Interviewer: How does the starting minibinder sit on its target, a 3'-5' exoribonuclease from Pseudomonadota?

The target is: MINIFFDCEFTKLQQPLDPEPNEMISIGCISADGKQFYAENATALARSEYFSEFVVETVIPLLQGGEHQMRYADIAKNLRIWIESLDDTLQVGEDGTGQKNVMMWSDAPYFDWQHVEHMFDNYGWPSNLVRKPVALSFPSSIQQTRFFAAVEDAFKTFQPPLRRHHALDDAIANKYGFERATARRY

The starting design is: MSRPFRIRNQDDFKRAQRAVRIELGAGVMEDFADSKGGRPTESDVQAFLIELIEKHESLREALR

Computed backbone of the complex, before any changes:
Amino acid sequence: MINIFFDCEFTKLQQPLDPEPNEMISIGCISADGKQFYAENATALARSEYFSEFVVETVIPLLQGGEHQMRYADIAKNLRIWIESLDDTLQVGEDGTGQKNVMMWSDAPYFDWQHVEHMFDNYGWPSNLVRKPVALSFPSSIQQTRFFAAVEDAFKTFQPPLRRHHALDDAIANKYGFERATARRY
Amino acid sequence: MSRPFRIRNQDDFKRAQRAVRIELGAGVMEDFADSKGGRPTESDVQAFLIELIEKHESLREALR
């Protein structure tokens, strides 16, 4: 099983009575062995009127632009290729009938996954991806506390410094938190 | 006496989710999601978190 840790940033937190849906601004992914994917959604960035004040202050200043910024369709296609590249074993079927060896983990999958699902529904699912997210949620309170403490430690101690509200850096912090929460002693 | 906790942004959401997972247990959020067929809306999750905070003193204390 190959684990991906991912995070998305959005134009706003969707509010109950807001008829305008939020959009993905960026997605960051890191595999258990450290391979990375990062992209920014040029389509959403063109629509500044849908950015919440929080997002304008905390997310937008951290965007990198350049080669990371691409159309939504290109994000979906490049992410699919990247996910398929993580499993070098033979996988069966453009129709998704093969062994699914890749899982995606998020600290808030109920928000992040909707955009991953929308991208892959429209532009094709990776053949090796389990089509359900896994929450970064741990059965013991000790593990759960260790996870959160380790995530905070990552933001405080990594070099170069991880940036809160940057999709890739948030995913990297979650990977570190997972490793510390699930570490075994012999 | 403090104002009711509100979920105004992504940070507020993550604070509430963290408090729930620590104080009430990790499975609470996942059980709620399952009750919605695995696909709760953002509004569903926000309303659920507020309901839990209103019901549980330990959450209100953790979020002070």
């Amino acid at each position: 099983m190959i684990n991906i840790f991912f995070d998305c940033e959005f134009t706003k937190l969707q509010q109950p009575l807001d008829p305008e849906p939020n959009e993905m601004i960026s997605i960051g992914c890191i595999s258990a062995d450290g391979k990375q994917f990062y992209a920014e959604n040029a389509t959403a960035l063109a629509r500044s009127e849908y950015f919440s004040e929080f997002v304008v202050e905390t997310v937008i200043p951290l965007l990198q632009g350049g080669e990371h910024q691409m159309r939504y369709a290109d994000i979906a296609k490049n992410l699919r290729i990247w996910i398929e590249s993580l499993d070098d074993t033979l996988q069966v079927g453009e129709d998704g009938t093969g062994q699914k060896n890749v899982m995606m983990w998020s600290d808030a999958p109920y928000f992040d996954w909707q955009h991953v699902e929308h991208m892959f529904d429209n532009y094709g699912w990776p053949s090796n991806l389990v089509r359900k997210p896994v929450a970064l949620s741990f059965p013991s309170s000790i593990q759960q506390t260790r996870f959160f403490a380790a995530v905070e430690d990552a933001f405080k101690t990594f070099q170069p410094p991880l940036r809160r509200h940057h999709a890739l850096d948030d995913a990297i912090a979650n990977k570190y938190g997972f490793e510390r929460a699930t570490a075994r002693r012999y | 006496m403090s104002r009711p906790f509100r979920i105004r942004n992504q940070d507020d959401f993550k604070r509430a989710q963290r408090a729930v997972r620590i104080e009430l247990g990790a499975g609470v959020m996942e059980d709620f999601a399952d009750s919605k067929g695995g696909r709760p809306t953002e509004s569903d999750v926000q309303a659920f978190l507020i309901e839990l905070i209103e019901k549980h003193e330990s959450l209100r204390e953790a979020l002070r």

Designer: Its first helix runs past target F54, D107, F111 and F148. The second lies against target Y110 and S137, and the third meets the target loop from L13 to P16. These structures, and every effect on binding we discuss, are computed rather than measured.

Interviewer: Each swap goes into the best binder so far, the incumbent. What does I22→M do?

Designer: Binder I22, in the first helix, rests against target F148. With methionine, predicted affinity is essentially unchanged, so the incumbent stays. The longer chain also reaches target Q144 and T145, but that reach appears to add little.

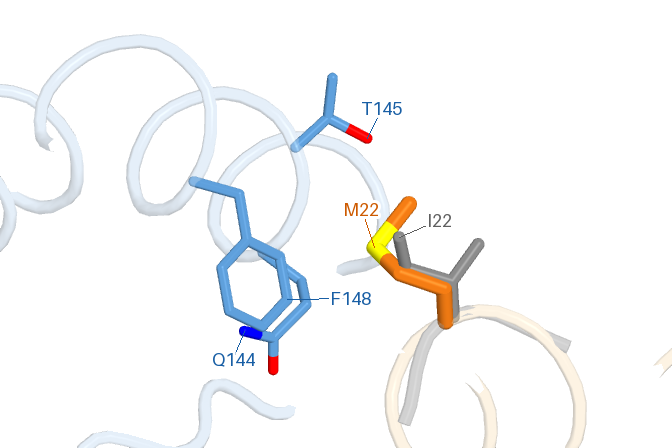
I22→M beside target Q144, T145 and F148, with the old side chain gray, the new one orange and target residues blue. Each close-up shows one of several predicted models, with close polar atoms joined by dashes; a bond that most other predictions lack is treated as absent in the text.

Interviewer: And R21→Y, next door?

Designer: Binder R21 hydrogen-bonds to the backbone of target D107 and leans on target S137 and Q144. The variant performs about equally in silico and isn't kept. Tyrosine adds contact with target F148, but the D107 bond goes, as does the bond from binder A26's backbone to target S137. Those changes may cancel.

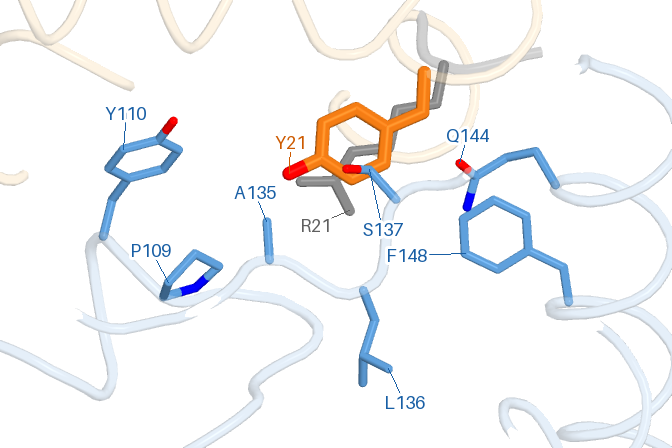
R21→Y with nearby target residues, including S137, Q144 and F148.

Interviewer: What about I22→A?

Designer: This shortens the side chain lying against target F148, and it is expected to reduce affinity. Alanine only grazes the ring, and binder S43 also loses contact with target P16. Since methionine is tolerated, the position probably needs enough nonpolar bulk to reach that ring.

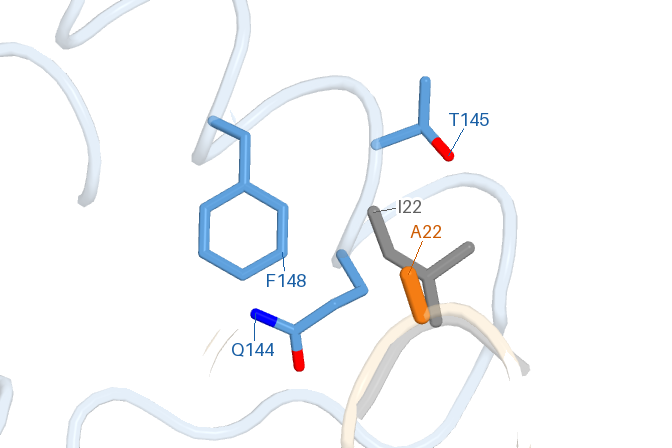
I22→A beside target Q144, T145 and F148.

Interviewer: How does F13→Y fare?

Designer: Binder F13, in the first helix, sits against target F111. The variant is expected to be a stronger binder and becomes the incumbent. Tyrosine keeps that aromatic contact and adds target A108, so its hydroxyl may help fill the space. Elsewhere, binder R21 trades its bond to target D107 for one to S137, and binder E42 settles against target Q114, so the benefit may not be purely local.

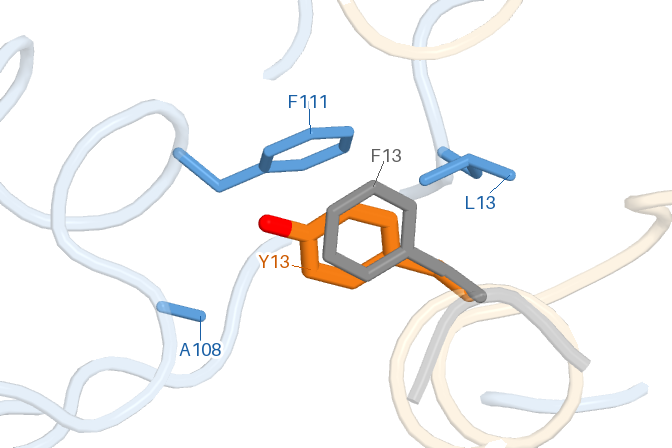
F13→Y among target L13, A108 and F111.

Interviewer: With Y13 in the binder, what happens on E42→P?

Designer: Binder E42, in the third helix, hydrogen-bonds to target N22, Q114 and the backbone of Q14, and also touches target F111. Proline brings a predicted loss. Only the F111 contact survives, and binder R21 loses its bond to target S137. Proline's side chain cannot form hydrogen bonds, which plausibly costs this particular design.

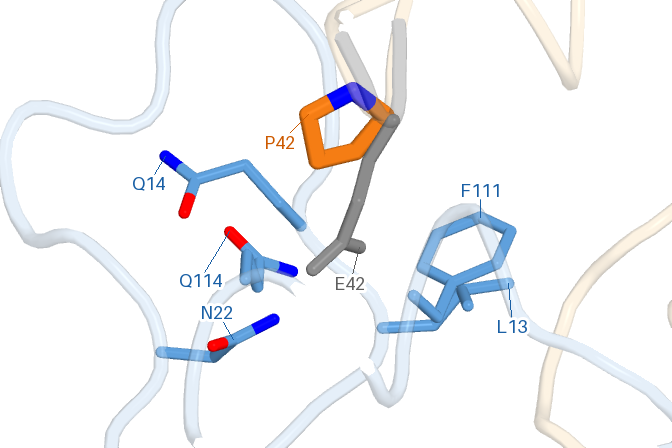
E42→P among target L13, Q14, N22, F111 and Q114.

Interviewer: And Q46→L, a turn along that helix?

Designer: Binder Q46 touches target L13 and F111 and hydrogen-bonds to the backbone of target Q14. Modelled affinity holds steady, and glutamine stays. Leucine gives up the bond but adds contact with target Q15 and P16, while binder I7's backbone bonds to target Q15. These additions may offset the missing bond.

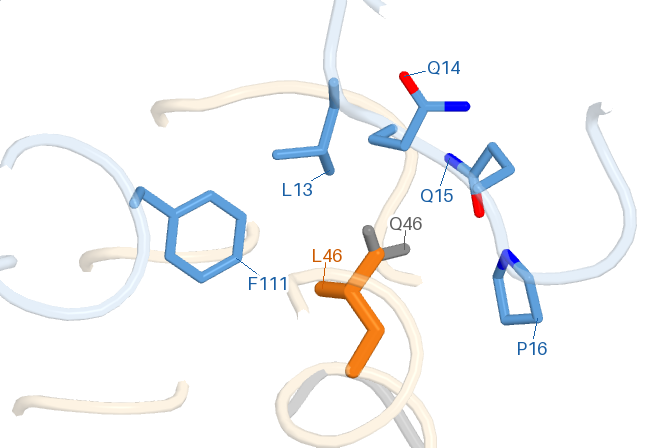
Q46→L beside target L13 through P16 and F111.

Interviewer: What about Q46→H?

Designer: It replaces the same glutamine, lying against target L13, Q14 and F111, and the variant underperforms in silico. Histidine touches only target P16. Its rigid ring seems to supply neither glutamine's hydrogen bond nor leucine's broad nonpolar fit.

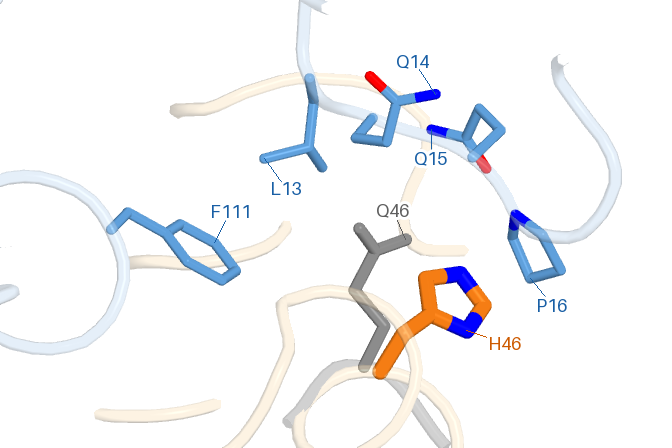
Q46→H beside target L13 through P16 and F111.

Interviewer: What does S43→V change?

Designer: Binder S43, in the third helix, just brushes target P16. Valine is expected to enhance affinity, and the incumbent now carries F13→Y/S43→V. The new side chain nestles against target Q14 and P16. A proline ring offers a nonpolar surface, which likely suits valine's methyl groups better than serine's hydroxyl.

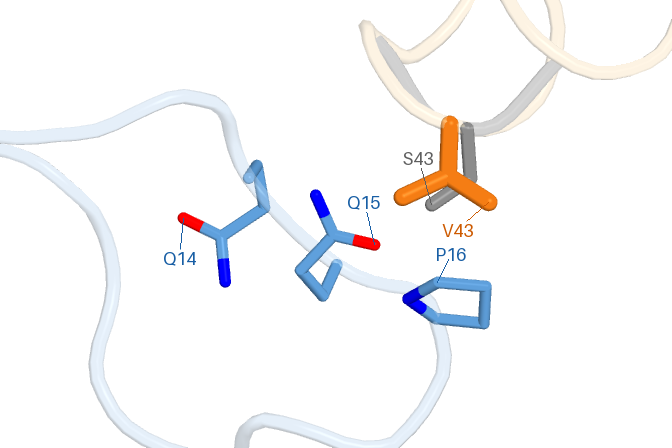
S43→V beside target Q14, Q15 and P16.

Interviewer: How does R21→Y behave in that background?

Designer: Here binder R21 lies against target S137 and Q144 without a hydrogen bond. The prediction is again a tie, so arginine stays. Tyrosine reaches target F148, but hydrogen bonds disappear between binder Q10 and the backbone of target F10, and between binder E30 and target Y110. It may be another even trade.

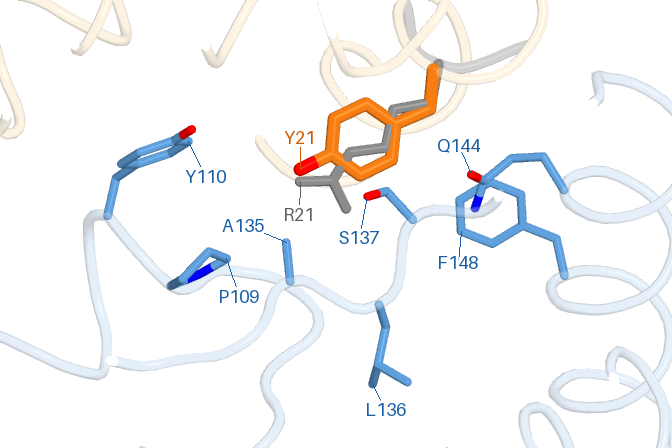
R21→Y with surrounding target residues, including Y110, S137, Q144 and F148.

Interviewer: And K14→F?

Designer: Binder K14, in the first helix, forms salt bridges with target D7 and D107. The variant is expected to bind about as well and isn't adopted. Phenylalanine loses the bridges and touches target A108, which binder Y13 no longer reaches. Binder Q10's bond to target F10 also goes. The contacts don't readily explain the tie, though salt bridges often yield little once the cost of stripping water from the charges is paid.

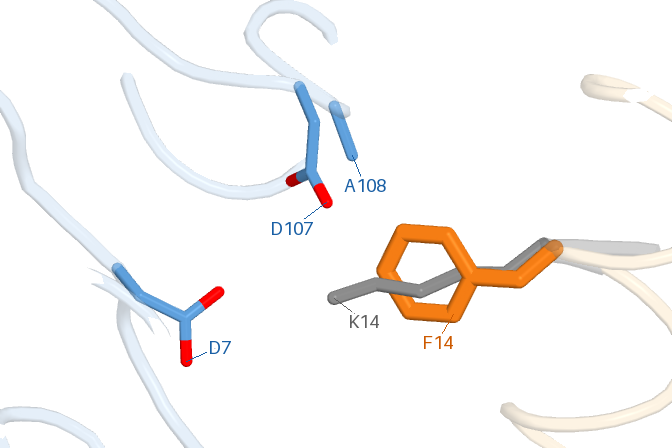
K14→F near target D7, D107 and A108.

Interviewer: What comes of R18→K?

Designer: Binder R18, also in the first helix, lies along target F148. The swap is neutral in silico, leaving the incumbent in place. Lysine makes the same contact, suggesting that either residue's hydrocarbon stem can serve against the ring.

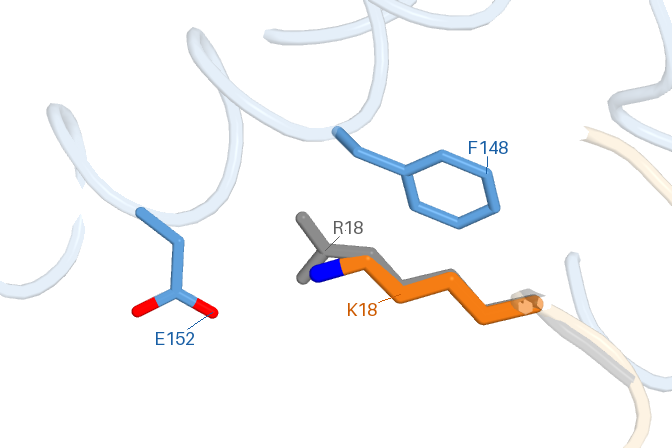
R18→K near target F148 and E152.

Interviewer: And R39→K?

Designer: Binder R39, in the loop before the third helix, forms a salt bridge with target E117. No real change in affinity is predicted, and arginine is retained. Lysine preserves the bridge, so either positive side chain appears adequate.

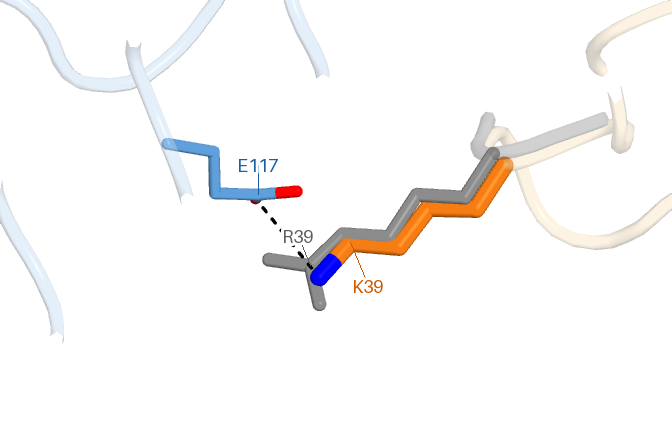
R39→K opposite target E117.

Interviewer: How about N9→Y?

Designer: Binder N9, in the loop leading into the first helix, touches target F54. This variant is expected to be a far weaker binder. Tyrosine still meets that ring, but binder D11 loses its hydrogen bond to target H165. That alone may not explain so large a drop. Asparagine often caps the start of a helix, so a bulky replacement might disturb the local geometry.

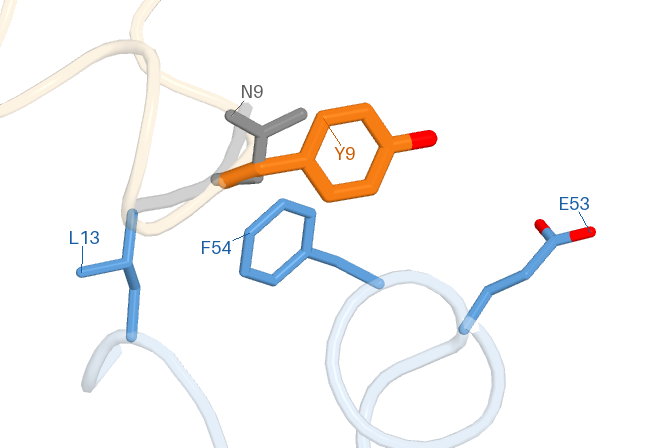
N9→Y near target L13, E53 and F54.

Interviewer: What does E42→Y do?

Designer: Binder E42 still bonds to target N22, Q114 and the Q14 backbone, alongside target F111. Tyrosine underperforms in silico. Yet it touches more of the target, including F10 and L13, and hydrogen-bonds to target N22, H115 and the F111 backbone. The bonds to target Q14 and Q114 vanish, however, and binder V43 loses contact with target Q14. The ring may crowd that loop, so more contact need not mean a better fit.

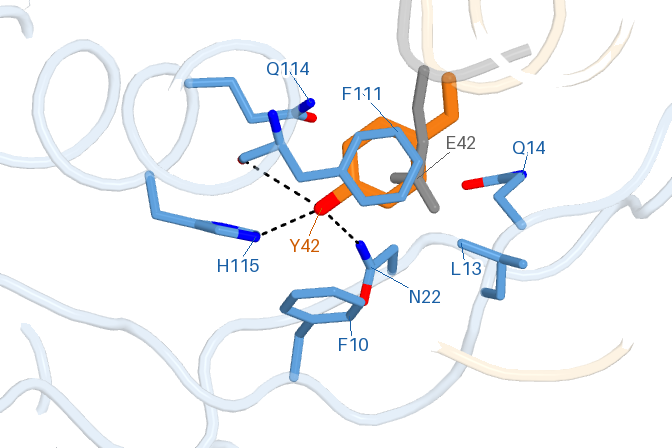
E42→Y among target F10, L13, Q14, N22, F111, Q114 and H115.

Interviewer: And R21→L?

Designer: The incumbent's R21 rests on target S137 and Q144. Leucine gives a predicted gain and is carried forward. It keeps those contacts and adds target F148, although binder Q10 lets go of target F10 and binder E30 loses its bond to target Y110. Tyrosine makes much the same exchange without a gain, so reaching F148 cannot be the whole reason. Perhaps the smaller, wholly nonpolar leucine fits more comfortably.

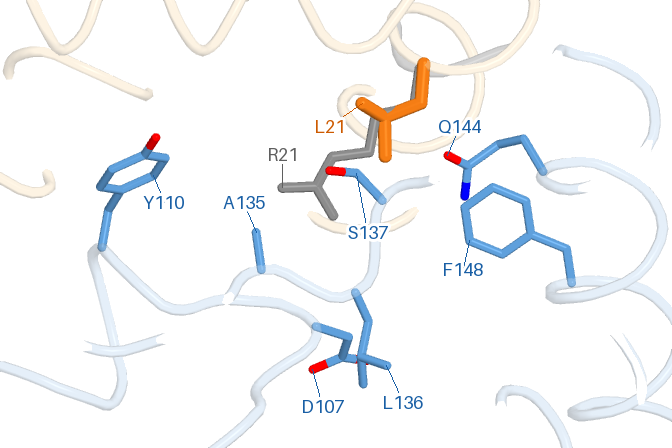
R21→L with nearby target residues, including D107, S137, Q144 and F148.

Interviewer: How does E42→P fare on this incumbent?

Designer: Binder E42 has the same bonds to target Q14, N22 and Q114. This time predicted affinity is about level, and glutamate stays. Proline loses those bonds but touches target Q14 as well as F111, while target Q15 gains contact with binder V43 and a hydrogen bond from binder I7's backbone. That may compensate, and it suggests that a swap's cost depends on the surrounding design.

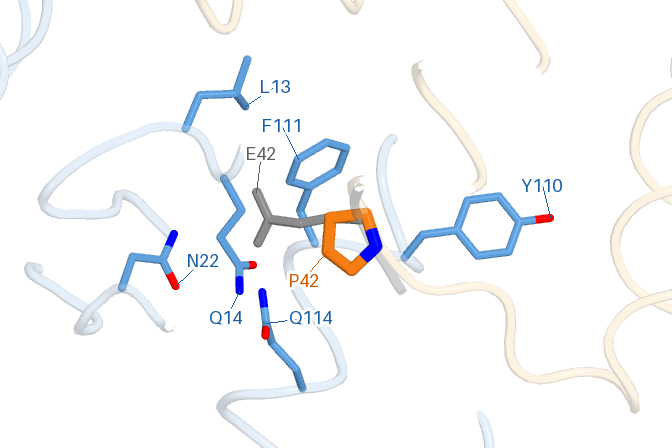
E42→P among target L13, Q14, N22, Y110, F111 and Q114.

Interviewer: Which design comes out best overall?

Designer: The one carrying F13→Y/R21→L/S43→V. It is expected to be a much stronger binder than the start, and its interface is predicted with confidence.

Its sequence is: MSRPFRIRNQDDYKRAQRAVLIELGAGVMEDFADSKGGRPTEVDVQAFLIELIEKHESLREALR

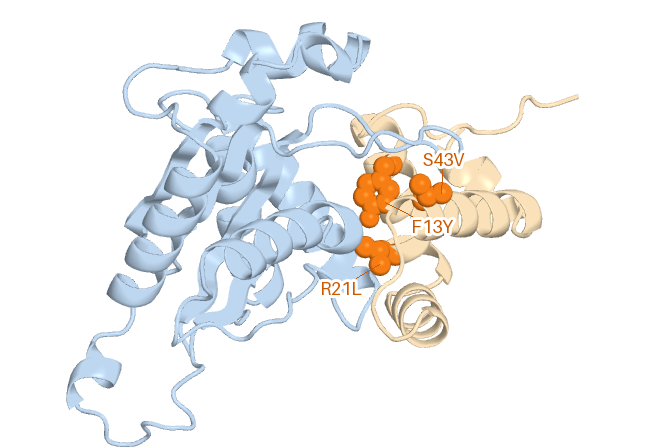
The whole final complex, with the target pale blue, the binder pale orange and the side chains of F13→Y/R21→L/S43→V as orange spheres.

Interviewer: So what does this target want from a binder?

Designer: The predictions favor well-fitted, largely nonpolar side chains on its hydrophobic patches: tyrosine at binder position 13 against target A108 and F111, leucine at 21 against target F148, and valine at 43 against target P16. Binder position 22 does best with the bulk of isoleucine or methionine.

Around those patches, they favor keeping binder N9 by target F54, with binder D11 bonded to target H165, and binder E42 bonded to target Q14, N22 and Q114. Binder position 46 accepts glutamine or leucine, and 18 and 39 take arginine or lysine. The salt bridges of binder K14 appear replaceable, at least by phenylalanine.

On the binder, they argue most strongly against tyrosine at 9, and also against alanine at 22, histidine at 46 and tyrosine at 42. Proline at 42 is at best neutral, depending on the rest of the design.